# Reading a nanobody interface on an Smr/MutS family protein

The surface this nanobody covers is built from helices and neighboring loops, where aromatic rings, methionines and prolines lie beside polar side chains. It belongs to an Smr/MutS family protein from a Leptospiraceae bacterium, and the sequence may be just one domain. All structures and binding outcomes here are computed, and none was measured.

Target: MREIHVRRLRYPEARRELERQLNAAFMAGERRVHVVHGVGSGRLKKMVADLVQEMGFGSVVERDALMYNPGVTVVDLFPPDQQTLKMYRG

Starting nanobody: QVKLEESGGGLVQAGRSLRLSCAASEHTLKIYLMGWFRQAPGKERESVAVIFSFTGEISYADSVKGRFTISRDNAKKTLYLQMNSLKPEDTAVYYCAALEGNRLPSFSWGQGTQVTVSS

Backbone model:
Amino acid sequence: MREIHVRRLRYPEARRELERQLNAAFMAGERRVHVVHGVGSGRLKKMVADLVQEMGFGSVVERDALMYNPGVTVVDLFPPDQQTLKMYRG
Amino acid sequence: QVKLEESGGGLVQAGRSLRLSCAASEHTLKIYLMGWFRQAPGKERESVAVIFSFTGEISYADSVKGRFTISRDNAKKTLYLQMNSLKPEDTAVYYCAALEGNRLPSFSWGQGTQVTVSS
Repeated sequence: MREIHVRRLRYPEARRELERQLNAAFMAGERRVHVVHGVGSGRLKKMVADLVQEMGFGSVVERDALMYNPGVTVVDLFPPDQQTLKMYRG
Repeated sequence: QVKLEESGGGLVQAGRSLRLSCAASEHTLKIYLMGWFRQAPGKERESVAVIFSFTGEISYADSVKGRFTISRDNAKKTLYLQMNSLKPEDTAVYYCAALEGNRLPSFSWGQGTQVTVSS
């Protein structure tokens, strides 16, 4: 399972790195990623949610209290099927 | 389903340039990326250049980096591929494609346009 680490990045770099890795995960056919953004002020957490909504090929997973980690956002992806991914990769 | 129509292919001498255009119409579903793909005789189709729709991130095949430039005119709903310093190995049918859909997205393809580069 992919973990995307943006916790130690400044906001512009965190956004770029998240975009890059979300696009890569989507085109790799991955169905779930964990974004490690930390707790802080919540600014990165909001950025993650906003970006996932903006890109549109995933959704933030609502977690129950038993699975909650405030420094991590879980994202489900809606990747293309394997035949379509093969056409992209060759 | 989006409809895609390529134009701008032809026969050209090595070292010269061509610009491909792709007109998009009948866009009814979410488009995640648009791009150019090519298939040379006896080879599998390969991606050449793609733009991710909402981030604007661009990815090029290593074989075309520095020579080809993908661009988009949103007002005209047109995708372009500027192909400079063409080589005989660039000879292929070039396809415009869009990755479209809400669940299990799939490619929609144009008819293809032939590019032939003579030595």

Numbering runs sequentially along each chain and follows no antibody scheme. Substitutions are always in the binder. Each variant is made from, and compared with, the current lead, which at first is the starting nanobody.

## P105R

What happens when arginine replaces a proline in CDR3?

Prediction: The variant ranks worse. Binder P105 rests against target F26 and P80, whereas the arginine variant cannot be placed reliably. A long, charged side chain probably suits these nonpolar neighbors less well than a compact ring.

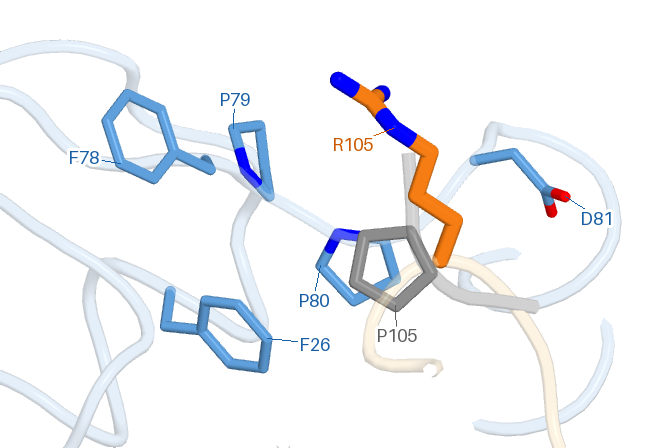
P105R near target F26 and F78 to D81, with the old side chain gray, the new one orange and target residues blue. Each close-up shows one of several predicted models, with close polar atoms joined by dashes; some don't hold up in repeat predictions, and the text doesn't count them.

## F52I and S106Q

How does a branched side chain in CDR2 fare alongside a longer polar one in CDR3?

Prediction: The calculation strongly disfavors the pair. Binder F52 lies against target N23 and M27, while binder S106 only grazes target T84. The variant has no dependable binding geometry. Losing the broad aromatic face may matter, but the two effects cannot be separated.

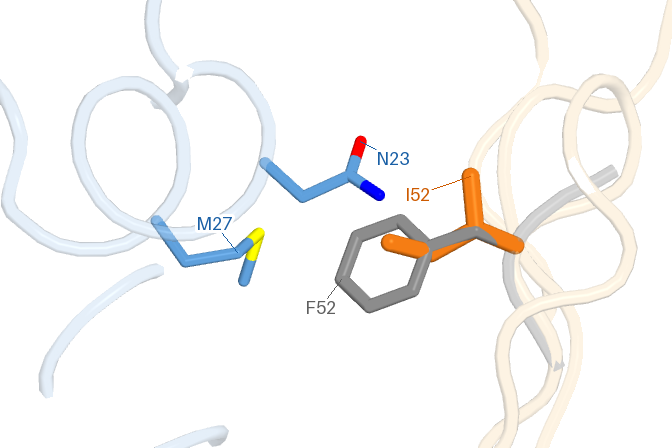
F52I with target N23 and M27, the variant laid onto the earlier design's pose.

## L29G and R103P

What follows from a flexible glycine in CDR1 and a rigid proline in CDR3?

Prediction: This variant ranks better and becomes the current lead, carrying both substitutions forward. Neither original residue holds a steady target contact. Glycine makes none either, and the proline just brushes target F78. Elsewhere, binder K30 and Y32 gain hydrogen bonds to the backbones of target E54 and G56, respectively. The benefit may therefore come indirectly, through loop shape.

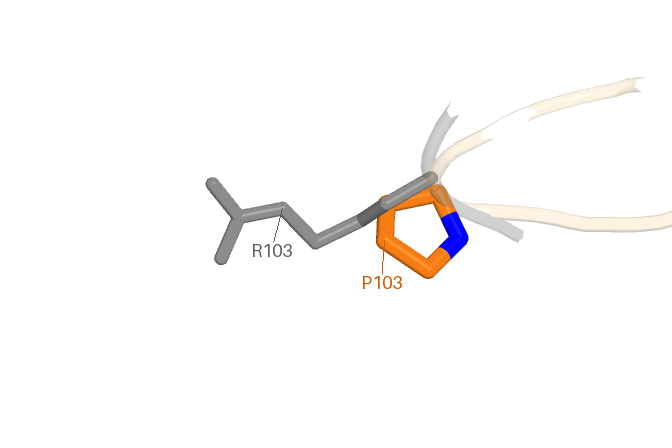
R103P, with no target residue close enough to be drawn.

## Y32W

What does a larger aromatic side chain do in CDR1?

Prediction: It ranks far worse. Binder Y32 sits against target F26 and F57 and hydrogen-bonds to the backbone of target G56. With tryptophan, the model finds no convincing arrangement. The fused rings may be too bulky for this spot.

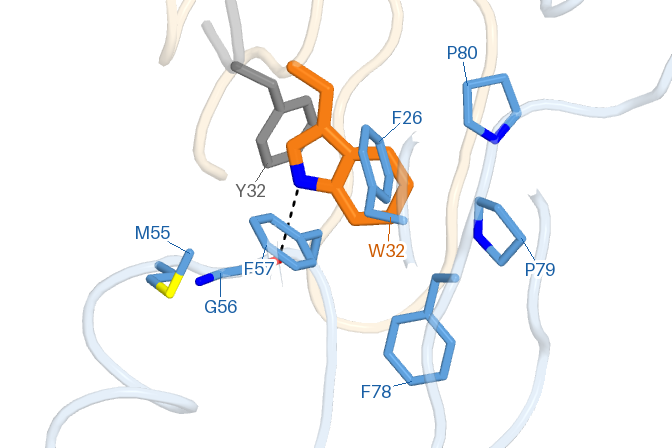
W32 from Y32W, shown with target F26, M55 to F57 and F78 to P80.

## L104P

How does another proline in CDR3 fare, right after P103?

Prediction: The calculation favors it, and L104P joins the current lead. Binder L104 leans on acidic target D81, while the proline lightly touches target F78, P79 and P80. Binder P103 now settles against target F57 and F78.

There are losses too: the hydrogen bond from binder Y32, and the contacts of binder F37 with target Y88 and binder L99 with target F26. Proline restricts backbone motion, so a better-shaped loop may outweigh them.

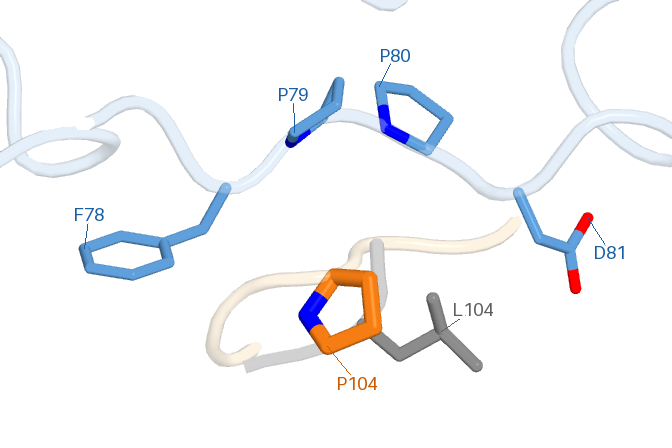
L104P beside target F78, P79, P80 and D81.

## V50R and S59G

What comes of adding a charge and removing a small side chain in CDR2?

Prediction: Together they rank far worse. Binder V50 meets the ring of target Y88, which binder S59 only skims, and the variant lacks a trustworthy pose. Arginine may crowd a space that suits valine, though the glycine could also contribute.

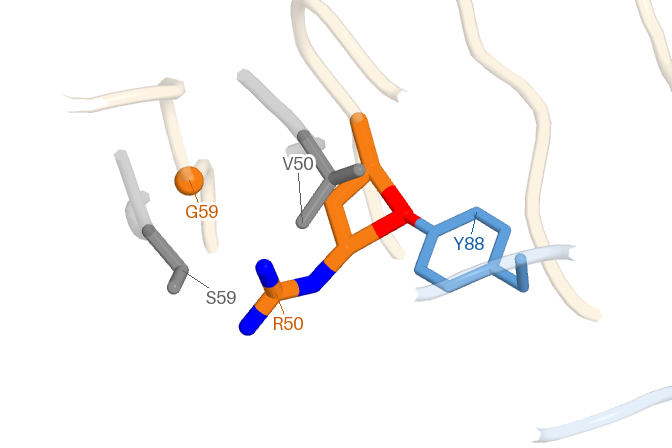
V50R and S59G with target Y88.

## F52R, L99M and P105G

How does arginine in CDR2 combine with methionine and glycine in CDR3?

Prediction: The combination is heavily disfavored. In the current lead, binder F52 contacts target N23, M27 and Y88, binder L99 contacts M27 and P80, and binder P105 contacts F26 and P80. The variant cannot be positioned with confidence. Adding charge and flexibility across this mostly nonpolar patch plausibly disrupts it, but no single substitution can be blamed.

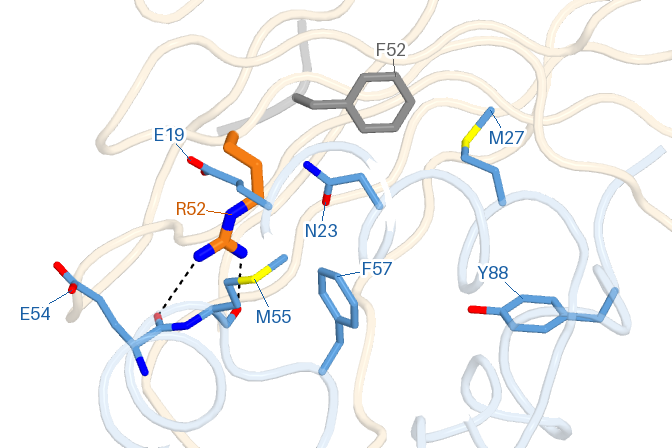
F52R amid target E19, N23, M27, E54, M55, F57 and Y88.

## F52I and F54Y

What if one CDR2 phenylalanine becomes isoleucine and its neighbor gains a hydroxyl?

Prediction: The variant ranks far worse. Binder F52 spans target N23, M27 and Y88, and binder F54 lies against target E19, L51, E54 and M55. No reliable complex emerges after the change. F52I has now appeared in two disfavored pairs, which casts suspicion on it without isolating it.

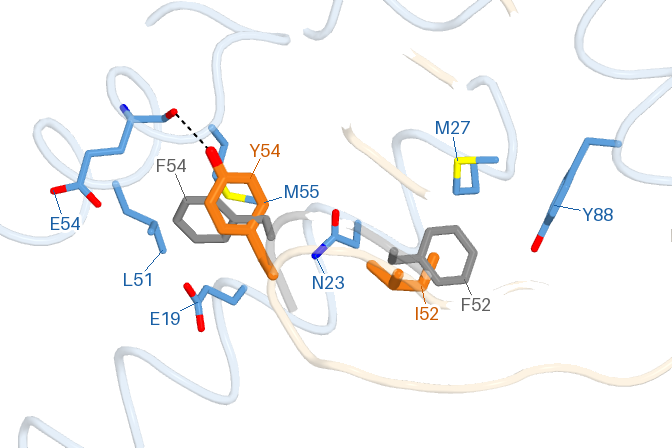
F54Y and F52I among target E19, N23, M27, L51, E54, M55 and Y88.

## P105I

What happens when this CDR3 proline gives way to another nonpolar residue?

Prediction: The calculation disfavors it by a wide margin. Binder P105 touches target F26 and P80. Isoleucine instead contacts target D81, forms a backbone-to-backbone hydrogen bond with it, and makes a backbone hydrogen bond to target T84.

Binder F37 and R45 reach target M87, and binder P104 reaches F26. However, binder K30, L99 and P103 lose contact with target G56, P80 and F57, respectively. New hydrogen bonds apparently do not make up for the fit that proline provides.

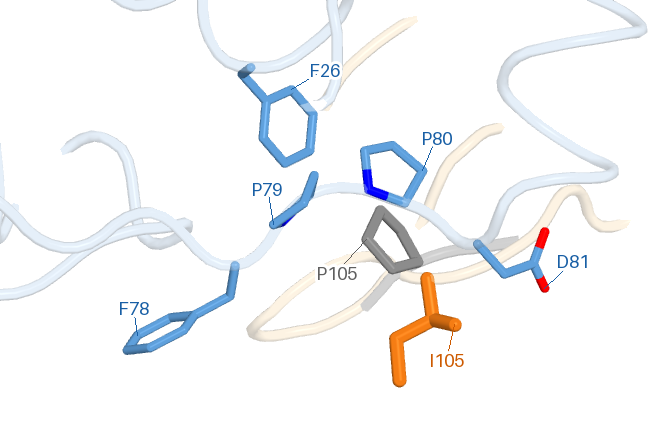
P105I beside target F26 and F78 to D81.

## Y32F, E57R and P104F

How does the binder respond to losing a hydroxyl in CDR1, reversing a charge in CDR2 and gaining an aromatic ring in CDR3?

Prediction: It ranks far worse. In the current lead, binder Y32 contacts target F26 and F57, binder E57 has no stable partner, and binder P104 grazes target F78 to P80. The variant's placement is uncertain. Undoing the favorable proline at 104 is one possible cause, but the contacts do not settle it.

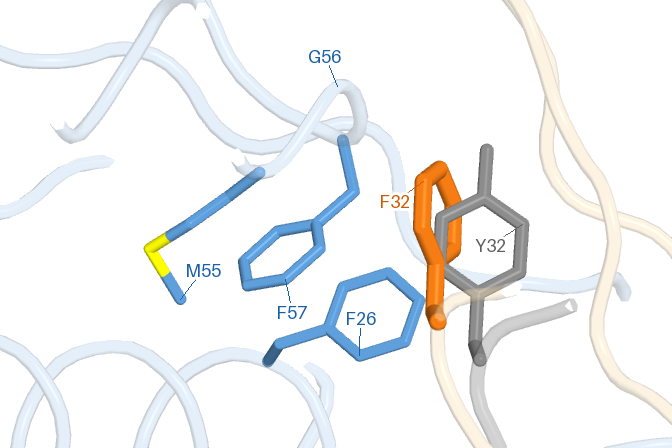
Y32F with target F26, M55, G56 and F57.

## Y32H, F54V and P103R

What results from smaller side chains in CDR1 and CDR2, with arginine restored in CDR3?

Prediction: The calculation favors this variant, and all three substitutions enter the current lead. Binder H32 keeps tyrosine's contacts with target F26 and F57. Binder V54 retains target E54 and M55 but no longer reaches E19 or L51. Binder R103 gives up proline's contacts with target F57 and F78 and finds no steady replacement.

Meanwhile, binder T55 and E57 gain hydrogen bonds to target N23, and the contact with target Y88 is lost at binder F52 and regained at binder F37. Smaller side chains may let CDR2 seat more comfortably, although the credit belongs to the set.

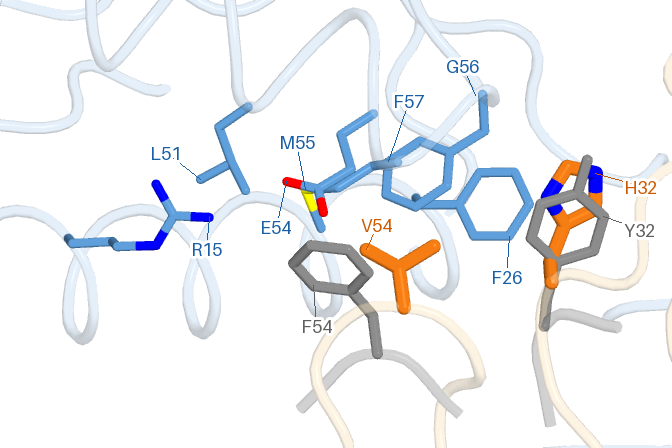
Y32H and F54V near target R15, F26, L51 and E54 to F57.

## E57N and L99A

What is the effect of a neutral amide in CDR2 and a trimmed side chain in CDR3?

Prediction: The pair ranks far worse. The binder adopts a different pose, with N57 hydrogen-bonding to target E19 where glutamate bonded to N23. Binder L99 bridges target F26, M27 and P80, but alanine merely brushes G56. Removing that hydrophobic anchor may be what lets the binder shift.

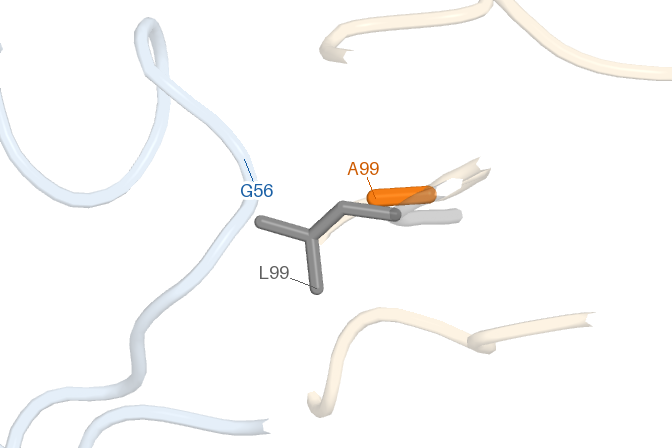
L99A with target G56, the old binder laid onto the new pose.

## E57Y

How does tyrosine compare with glutamate in CDR2?

Prediction: Tyrosine is strongly disfavored. Binder E57 hydrogen-bonds to target N23, while Y57 makes only glancing contact with it. A carboxylate readily accepts a hydrogen bond from an asparagine amide, and the bulky ring seems unable to stand in for it.

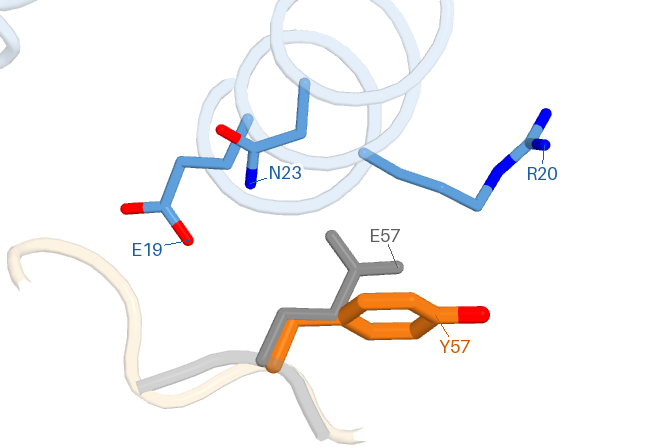
E57Y near target E19, R20 and N23.

## F52V, E57D and F107G

What happens when side chains are shortened across CDR2 and CDR3?

Prediction: The variant ranks far worse. Binder F52 covers target N23 and M27, binder E57 bonds to N23, and binder F107 nestles against target T84, M87 and Y88. The model offers no dependable pose for the variant. Valine and glycine remove much nonpolar surface, and aspartate has less reach, so each could contribute.

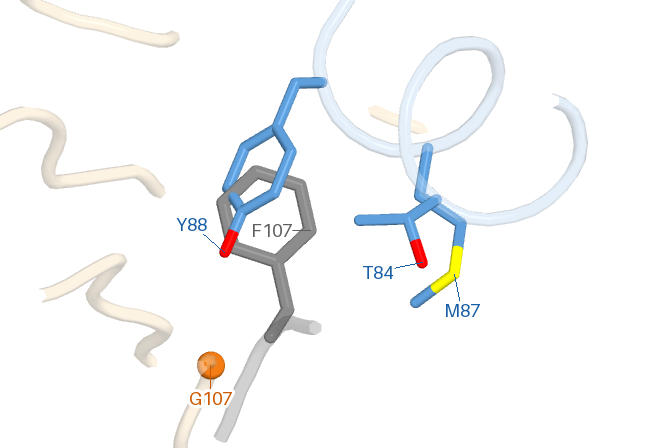
F107G beside target T84, M87 and Y88.

## F52D and F107E

How do acidic residues fare in place of phenylalanines in CDR2 and CDR3?

Prediction: The calculation heavily disfavors them. Binder F52 adjoins target N23 and M27, and binder F107 adjoins target T84, M87 and Y88. With the acids, the binding geometry is unresolved. Burying carboxylates beside methionines would strip away their water with little compensation, a likely explanation.

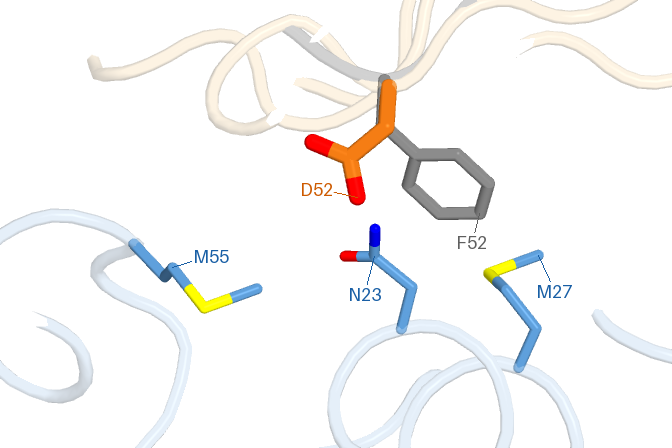
F52D with target N23, M27 and M55, the variant laid onto the earlier design's pose.

## F52P and L99Y

What follows from a proline in CDR2 and a tyrosine in CDR3?

Prediction: This pairing ranks far worse. Binder F52 and L99 flank target M27, with F52 also meeting target N23 and L99 meeting F26 and P80. The variant is not placed reliably. Proline could distort CDR2, and tyrosine could overfill leucine's space.

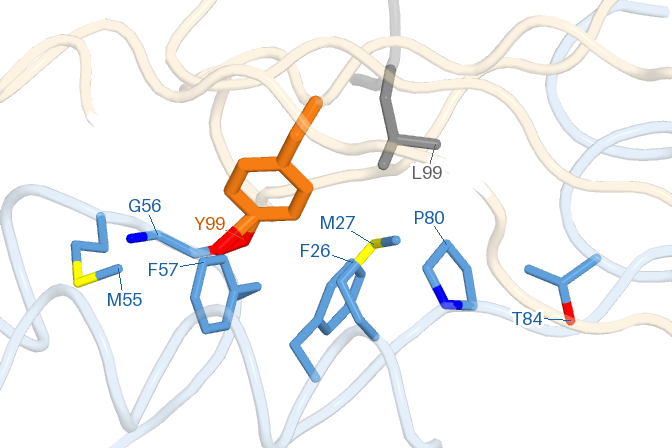
L99Y among target F26, M27, M55 to F57, P80 and T84.

## L99W

What does a larger hydrophobic side chain do at this CDR3 position on its own?

Prediction: Tryptophan is disfavored by a large margin. Binder L99 fits among target F26, M27 and P80, whereas W99 yields no credible pose. The variants containing methionine, alanine or tyrosine here are disfavored too, albeit with other substitutions. This suggests that leucine's particular size and shape matter.

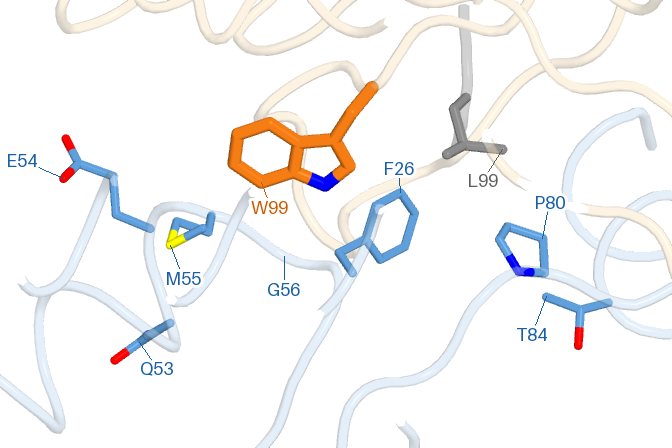
L99W with target F26, Q53 to G56, P80 and T84.

## F52Y and P105R

How does an added hydroxyl in CDR2 combine with arginine in CDR3?

Prediction: The variant ranks far worse. Binder Y52 keeps phenylalanine's contact with target M27, loses N23 and hydrogen-bonds to the backbone of target Y88. Binder P105 contacts target F26, P79 and P80. Arginine instead lies along target F78 and P79, hydrogen-bonds to the backbones of G56 and F78, and pairs its own backbone with that of D81.

As with P105I, extra hydrogen bonds accompany a poorer outcome. Losing proline's fit against target F26 and P80 may again be costly, though F52Y could share the blame.

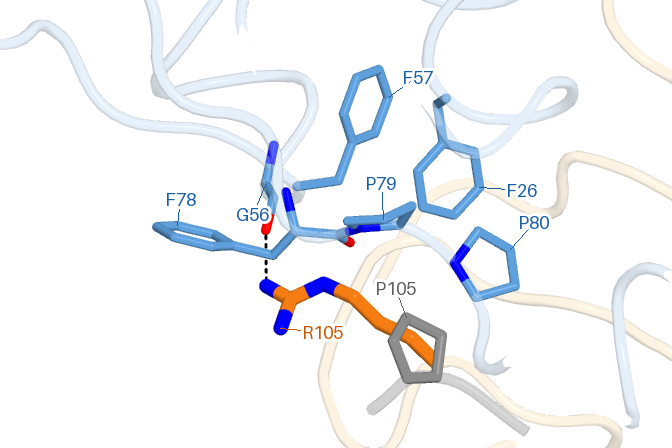
P105R with target F26, G56, F57 and F78 to P80.

## What this target wants from a binder

The best design is the variant made with Y32H, F54V and P103R. It differs from the start by L29G, Y32H, F54V and L104P, since position 103 returns to arginine. It ranks far better than the start in the calculation, and its interface is modelled with confidence.

Best design: QVKLEESGGGLVQAGRSLRLSCAASEHTGKIHLMGWFRQAPGKERESVAVIFSVTGEISYADSVKGRFTISRDNAKKTLYLQMNSLKPEDTAVYYCAALEGNRPPSFSWGQGTQVTVSS

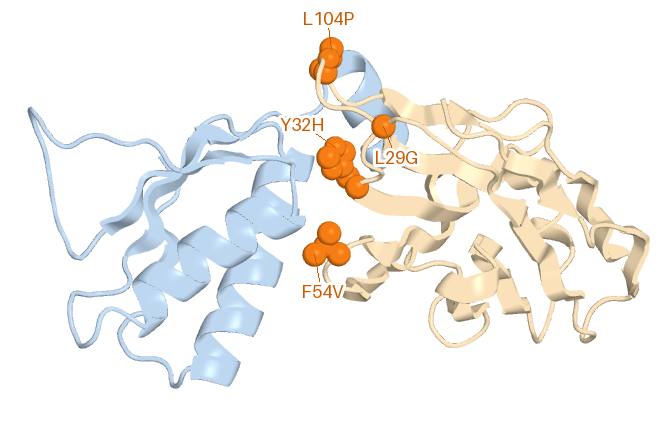
The whole final complex, with the target pale blue, the binder pale orange and side chains that differ from the start shown as orange spheres.

The predictions favor a closely fitted nonpolar center over target F26, M27 and P80. Leucine at binder 99 and proline at 105 are best supported, because single substitutions at each rank worse. Binder L33 and F52 also cover target M27, while binder F37, V50 and F107 gather around target Y88. Keeping F52, V50 and F107 looks prudent, although none is changed alone.

Around that center, the predictions favor a modest ring at binder 32 against target F26 and F57, and they accommodate a small nonpolar residue at binder 54 beside target M55. Binder T55 and E57 supply hydrogen bonds to target N23, while binder K30, N102 and S47 bond to the backbones of target E54, G56 and Y88, respectively. Proline is favored at binder 104, possibly for the shape it gives CDR3.

The calculation argues against tryptophan at binder 32 or 99, tyrosine at 57, replacing P105, and placing charges against the nonpolar patches. Here, added hydrogen bonds do not rescue a variant that gives up the central fit.